# Reading a minibinder's interface with a DUF1905 protein

Look first at a phenylalanine in a loop of our target, the DUF1905 domain-containing protein from Flavobacteriia. Side chains of a 77-residue minibinder gather around its ring.

Target: MVFEFNTSIGHNGFMGLIAIPDDVAMQAVQDRVKRVVANLSHKEKEITLYAAISKRHGSYSMMFSKANQKKLEVQQGDTIQVRMQEDTSKYQAPMTEELEAVLLSDYEAYEIFENLLPGKQRNIIFMIYNAKGSQKKVDLALNAMENLKIGNHNPMKFEKLL

Starting binder: SSNRGFTDEEKKAMIKAAYRIVDELSKEKVDVDVMDITSPHDDEFGPVAQAYLDGDTAEYERLMAILKEKVKKAALA

Predicted complex (target, then binder):
Amino acid sequence: MVFEFNTSIGHNGFMGLIAIPDDVAMQAVQDRVKRVVANLSHKEKEITLYAAISKRHGSYSMMFSKANQKKLEVQQGDTIQVRMQEDTSKYQAPMTEELEAVLLSDYEAYEIFENLLPGKQRNIIFMIYNAKGSQKKVDLALNAMENLKIGNHNPMKFEKLL
Amino acid sequence: SSNRGFTDEEKKAMIKAAYRIVDELSKEKVDVDVMDITSPHDDEFGPVAQAYLDGDTAEYERLMAILKEKVKKAALA
Repeated sequence: MVFEFNTSIGHNGFMGLIAIPDDVAMQAVQDRVKRVVANLSHKEKEITLYAAISKRHGSYSMMFSKANQKKLEVQQGDTIQVRMQEDTSKYQAPMTEELEAVLLSDYEAYEIFENLLPGKQRNIIFMIYNAKGSQKKVDLALNAMENLKIGNHNPMKFEKLL
Repeated sequence: SSNRGFTDEEKKAMIKAAYRIVDELSKEKVDVDVMDITSPHDDEFGPVAQAYLDGDTAEYERLMAILKEKVKKAALA
């Protein structure tokens, strides 16, 4: 099911927010949609956002980072167009070919990764996805797998092992 | 509000607290994501960050325990 709407950009004191109209949010909740792939557009710019629908003080929203606001060339108070649908991918996160290749080449790390809670898997996937350049993605993926093998599952605390 | 944001130091403290909560809950097999908990619980994360920055260890630990239980309850609902 595809949800389409126009909305405004807000802020919660920590990060920017994309407000989700109540009627759209209620239908997504009825369909048990929690994580989405959203195409955001403003004027001539378009980006893809991978996010969770969250509820706060009776309102529904998605977190919308300053980096993504910069890419879309928008600011708080601007109106944007949203077209989104449930993220039905295996990890509900933007798996990169670099991380996938590293996992395929290291069975021990792959087994640890597959047994992580889904949120931990997403944290690692996003860390790699957000890295700039294929070589950096490979380096981070290889180092992440070494950290998994020594029992460190927190990307914020990954040690440089390679 | 659009005019009041957290400082960089406050944001770092909030993220540190969020990762700690995620790590502790994962040991209890409760699945949460760092980026999904700061917005819904910003009323609780703010005071935690302030206690951390003030060096008030007892208040920090007290507030962290309360925040962790709220996050856990929301994740299991």

That ring is the target's F14, and the site also includes the positively charged R35, R56, K120 and R122. The binder meets it with two helices and their neighbouring loops. Every structure and binding effect here is computed, and none is measured. Each step mutates the best design so far and is compared with it.

## 1. V22Q and V34Q

What effect should we expect from V22Q together with V34Q? The pair is expected to diminish binding greatly, so both valines stay.

V22 in the binder's first helix only grazes target K120, as V34 in the second grazes target N123. With longer, polar glutamines, the binder cannot be placed reliably. Such light contacts hardly explain the loss, and we cannot blame either mutation alone.

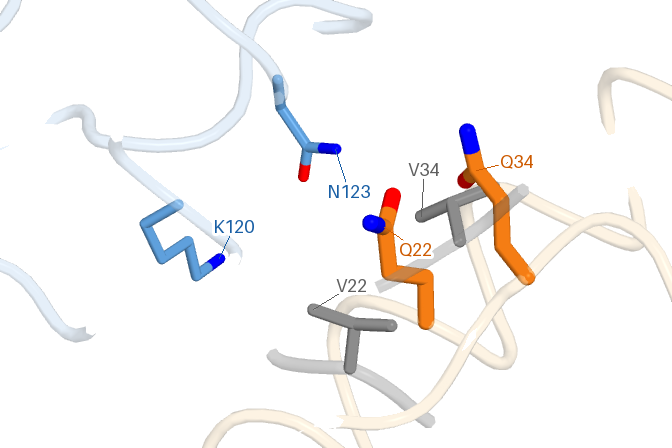
V22Q and V34Q are overlaid on the earlier pose, with old side chains gray, new ones orange, and target K120 and N123 blue. Here and below, any dashes link polar atoms that lie close in one sampled model; the text counts only contacts that most of the models share.

## 2. D23M

With D23M, would the binder hold on more firmly? No, far less firmly in the prediction, and aspartate stays.

From the first helix, D23 forms a salt bridge with target K120 and a hydrogen bond with target N154. Uncharged methionine cannot replace those interactions, which may be why no dependable binding arrangement emerges.

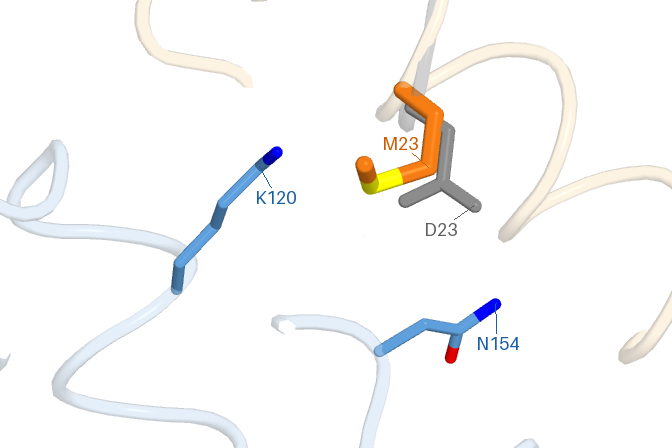
D23M is shown beside target K120 and N154.

## 3. S1Q

What's the likely effect of S1Q? No real change is predicted, so we keep serine.

At the tip of the binder's opening loop, S1 has no lasting partner. Glutamine merely brushes target R56 and H57, apparently too lightly to matter.

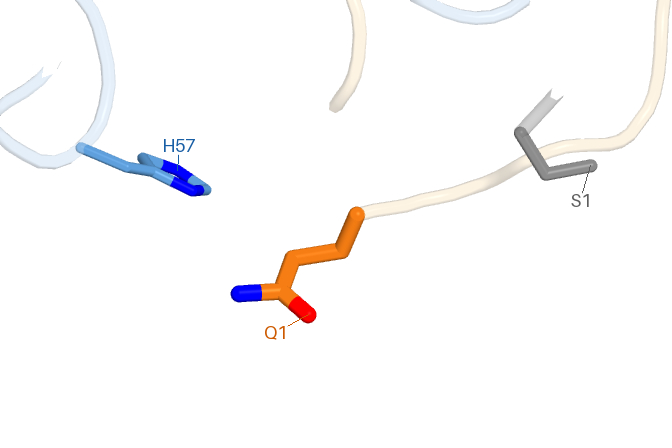
S1Q appears near target H57, with the old binder overlaid on the new pose.

## 4. T38V

How should T38V affect binding? It is expected to have essentially no effect, and is not carried forward.

This second-helix threonine rests against target F14, and the similarly shaped valine does too. The hydroxyl therefore seems to contribute little.

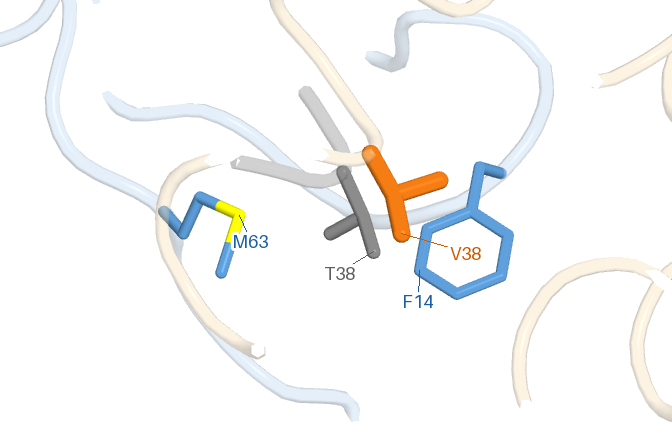
T38V is shown with target F14 and M63.

## 5. P40E

Would P40E give a firmer hold? Yes, the predicted hold is firmer, and this becomes the best design so far.

Proline in the second helix only skims target S54, K55 and R56, whereas glutamate forms a salt bridge with target K34. Among other shifts, binder D33 gains a bridge to target R35, while binder S39 loses its hydrogen bond to target N12. An acid plausibly suits this basic patch, and removing proline may also ease the helix.

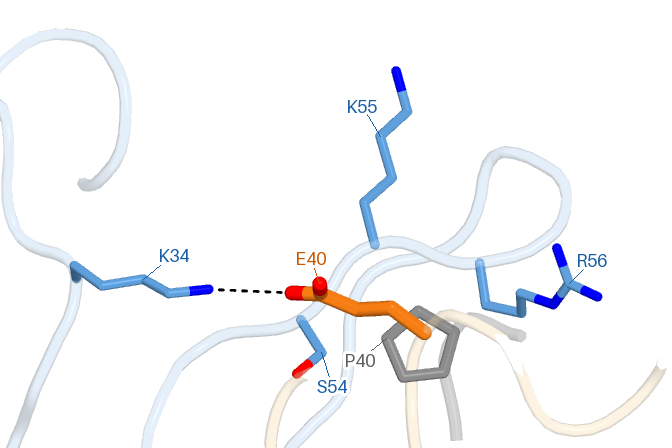
P40E appears with target K34, S54, K55 and R56.

## 6. V34F

What is V34F likely to do? Modelled binding stays about the same, and valine remains.

V34 now sits against target N123, which the larger phenylalanine scarcely contacts. Binder Y19 and V22 also slip away from target P155 and K120, respectively. Extra bulk seems to buy nothing here.

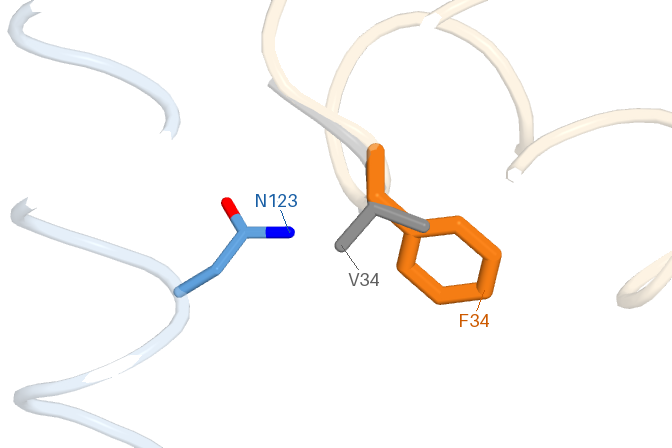
V34F is shown beside target N123.

## 7. D31Y

Briefly, what do we expect of D31Y? It is expected to diminish binding sharply, so aspartate stays.

In the loop between the binder's helices, D31 nestles against target L117 and P118 and hydrogen-bonds to the backbone of G119. With tyrosine, the binder's placement becomes uncertain. A small acid suits the exposed backbone amides where a target helix begins, and a bulky ring probably cannot do that job.

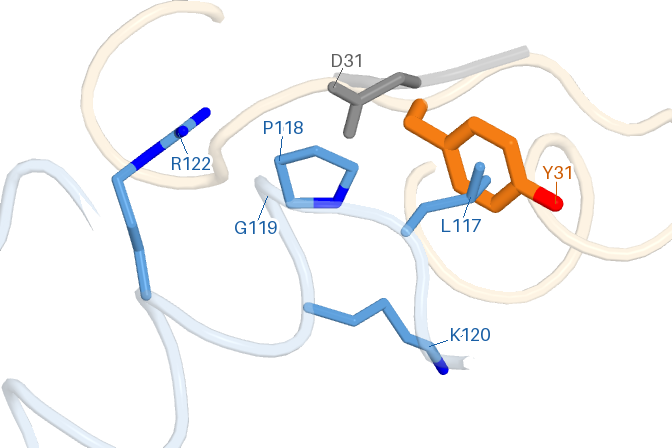
D31Y is overlaid on the earlier pose near target L117, P118, G119, K120 and R122.

## 8. D42A

Given D42A, would the binder grip more tightly? Yes, the computed grip is tighter, and alanine is carried forward.

The second helix gives up a salt bridge to target R56, and alanine only brushes target N12 and F14. Binder E40 also loses its bridge to target K34. However, binder S39 gains hydrogen bonding to target N12 and contact with F14. Perhaps the smaller side chain lets the helix settle against that loop.

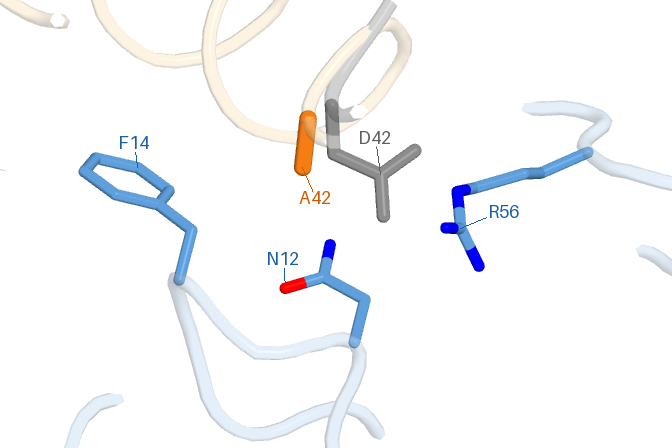
D42A appears with target N12, F14 and R56.

## 9. T38I

What's the likely result of T38I? The prediction shows no real change, so threonine remains.

Isoleucine leans on target F14, as threonine and valine do. The first helix gains contacts while binder S39 loses those with target N12 and F14, and these shifts may cancel.

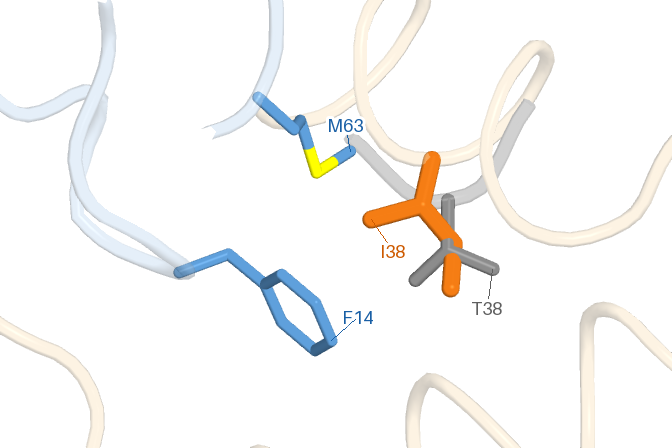
T38I is shown with target F14 and M63.

## 10. M14E and D43I

What should M14E and D43I do together? They are expected to diminish binding, and neither is kept.

M14 in the first helix lies against target F14, which glutamate hardly touches. D43 in the second helix has a salt bridge to target R56 and a hydrogen bond to H57, whereas isoleucine simply rests on R56. Binder F6 also loses its backbone hydrogen bond to target G13. Either mutation, or both, could be responsible.

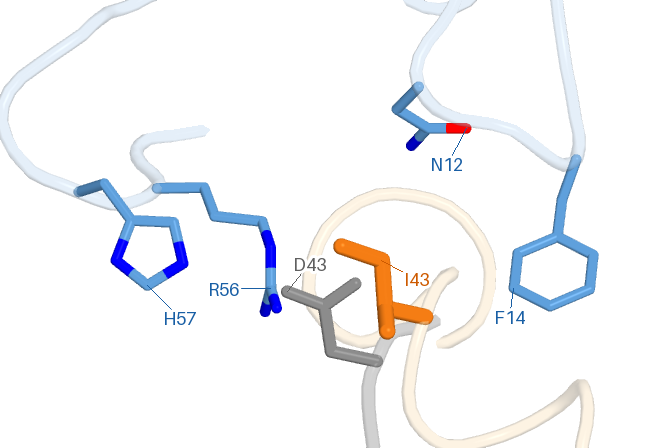
D43I appears with target N12, F14, R56 and H57.

## 11. K11R

Would the binder hold more firmly with K11R? No, it is predicted to hold less firmly, so lysine stays.

Both side chains are positive, and both reach from the first helix to lie against target F14. The contacts do not explain this loss.

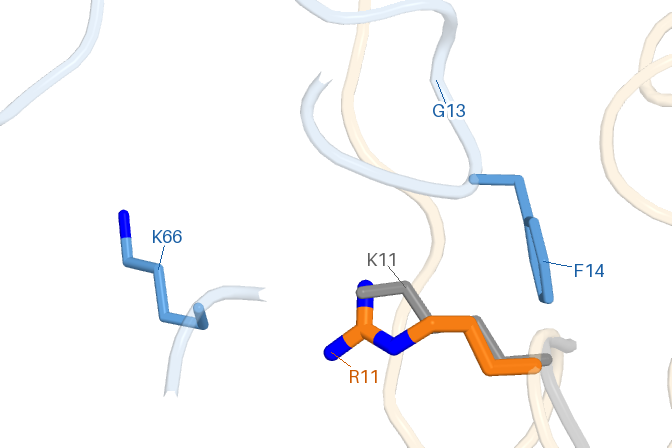
K11R is shown near target G13, F14 and K66.

## 12. D36N

What is likely to follow from D36N? A loss in binding is predicted, and we keep aspartate.

D36 in the second helix forms a salt bridge with target R35. Asparagine only grazes target R35, A52 and M63, and binder D33 loses its own bridge to R35. Since the shape hardly changes, the charge is probably what counts.

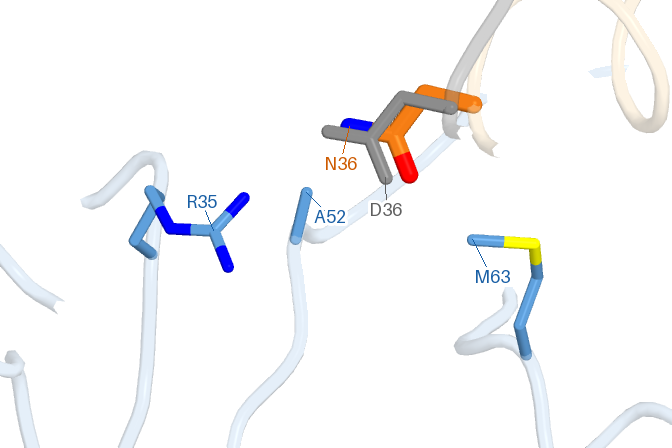
D36N appears beside target R35, A52 and M63.

## 13. D23R

What effect do you expect from D23R? It is expected to diminish binding severely, and is set aside.

By now D23 pairs with target K120 and K157 and hydrogen-bonds to N154. Arginine gives these up and brings a positive charge close to K157, while binder D33 loses its bridges to target R35 and R122. Together with D23M, this suggests the position needs an acid.

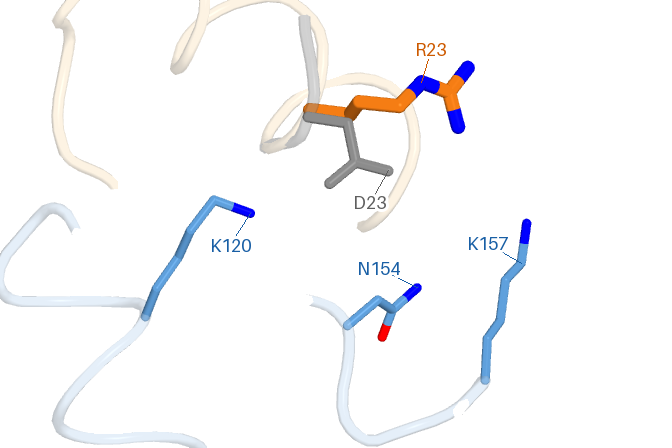
D23R is shown with target K120, N154 and K157.

## 14. M35V

Would M35V tighten the hold? No, the modelled hold is much weaker, so methionine stays.

From the second helix, M35 presses against target F14 and M63. Valine retains only a faint contact with M63, and binder S39 and D23 lose hydrogen bonds to target N12 and N154, respectively. Despite some new contacts elsewhere, a short, branched side chain seems unable to replace methionine's reach.

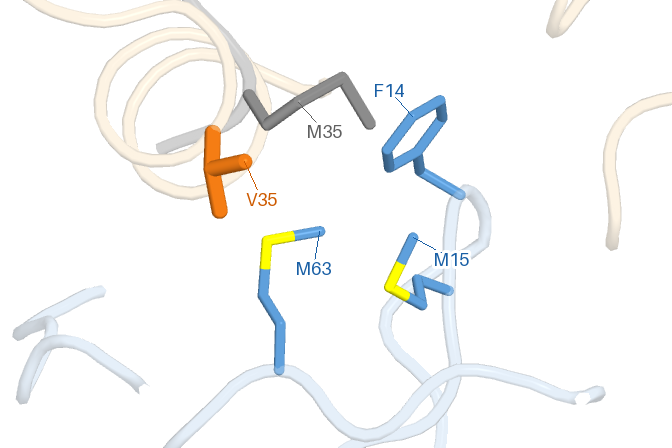
M35V appears with target F14, M15 and M63.

## 15. Y19W

What's the likely effect of Y19W? A gain in binding is predicted, making this the best design so far.

Tyrosine in the first helix hydrogen-bonds to target N123 and lies against N123, N154 and M156. Tryptophan loses the hydrogen bond but keeps the packing and extends it to target P155. The broader ring plausibly more than repays the lost bond.

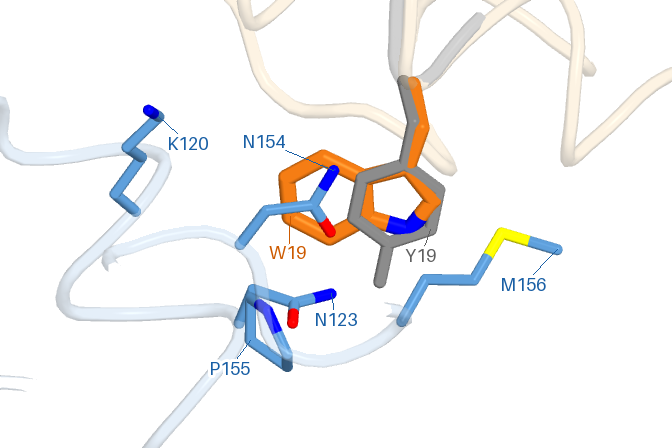
Y19W is shown with target K120, N123, N154, P155 and M156.

## 16. G5E and S39F

What should we expect when G5E and S39F come together? They are expected to enhance binding, and both are carried forward.

In the opening loop, glycine just skims target G13, whereas glutamate rests on target H11 and forms a salt bridge with K66. In the second helix, phenylalanine loses serine's side-chain hydrogen bond to target N12 but keeps the backbone one. Its packing spreads beyond target F14 and M63 to N12, M15, L17, S54 and M62. Both changes look useful, but this step cannot divide the credit.

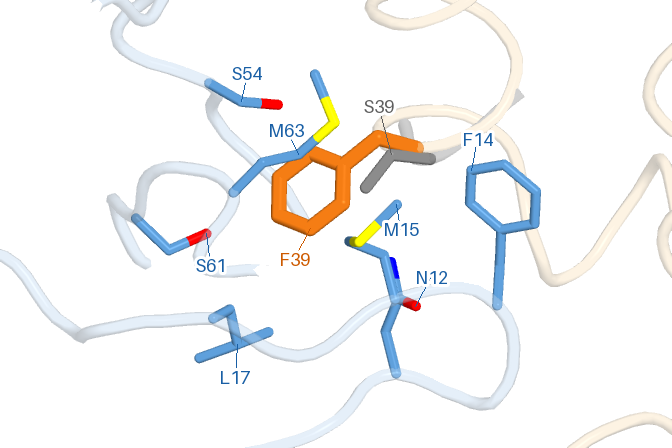
S39F appears among target N12, F14, M15, L17, S54, S61 and M63.

## 17. F39E

With F39E, would the binder cling more firmly? No, less firmly by prediction, so phenylalanine stays.

Glutamate keeps the backbone hydrogen bond to target N12, still meets L17 and M63, and hydrogen-bonds to S54. It no longer packs against target N12, F14, M15 or M62. This largely nonpolar patch appears to prefer a ring to a charge.

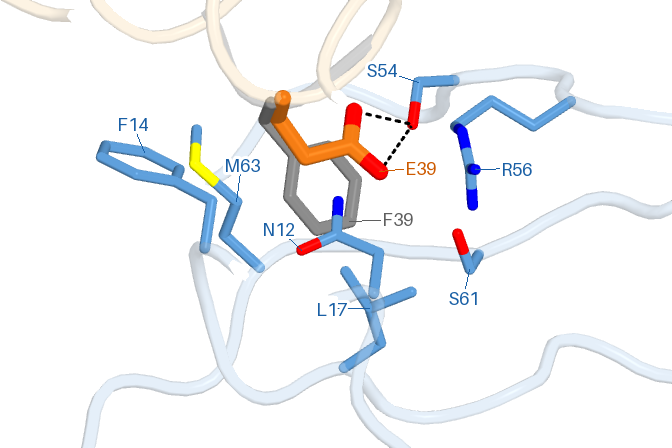
F39E is shown with target N12, F14, L17, S54, R56, S61 and M63.

## What does this target want?

The best design overall comes from step 16. It carries G5E, Y19W, S39F, P40E and D42A, and is predicted to bind far better than the start, with a confidently modelled interface.

Final binder: SSNREFTDEEKKAMIKAAWRIVDELSKEKVDVDVMDITFEHADEFGPVAQAYLDGDTAEYERLMAILKEKVKKAALA

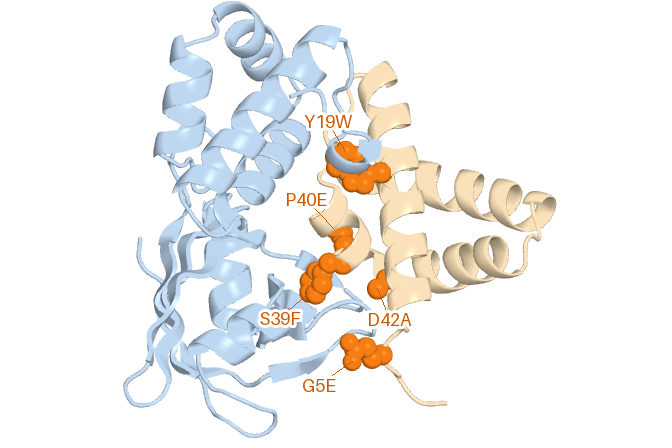
The final complex shows the target in pale blue, the binder in pale orange, and side chains that differ from the start as orange spheres.

Around target F14 and M63, the predictions favor nonpolar packing. Binder F6, K11, M14, I15, M35, T38 and F39 surround the F14 ring. Methionine is preferred to valine at 35, phenylalanine to glutamate at 39, and lysine to arginine at 11. Against target P155 and M156, a broad aromatic residue is favored at binder position 19.

They also favor well-placed acids: binder D23 by target K120 and N154, D31 at the backbone of target G119, and D36 by target R35. Binder E5, D33 and D43 pair with target K66, R122 and R56, respectively, though none is tested alone. Glutamate is preferred to proline at 40, although its bridge does not persist. At 42, alanine outperforms a salt-bridging aspartate, so not every charge pair is worth keeping.

Binder position 1 tolerates glutamine, 34 phenylalanine, and 38 valine or isoleucine, all without predicted gain. The predictions argue against removing the acids at 23, 31 or 36, shortening the side chain at 35, or putting an acid at 39. They also disfavor glutamines at both 22 and 34, and M14E combined with D43I.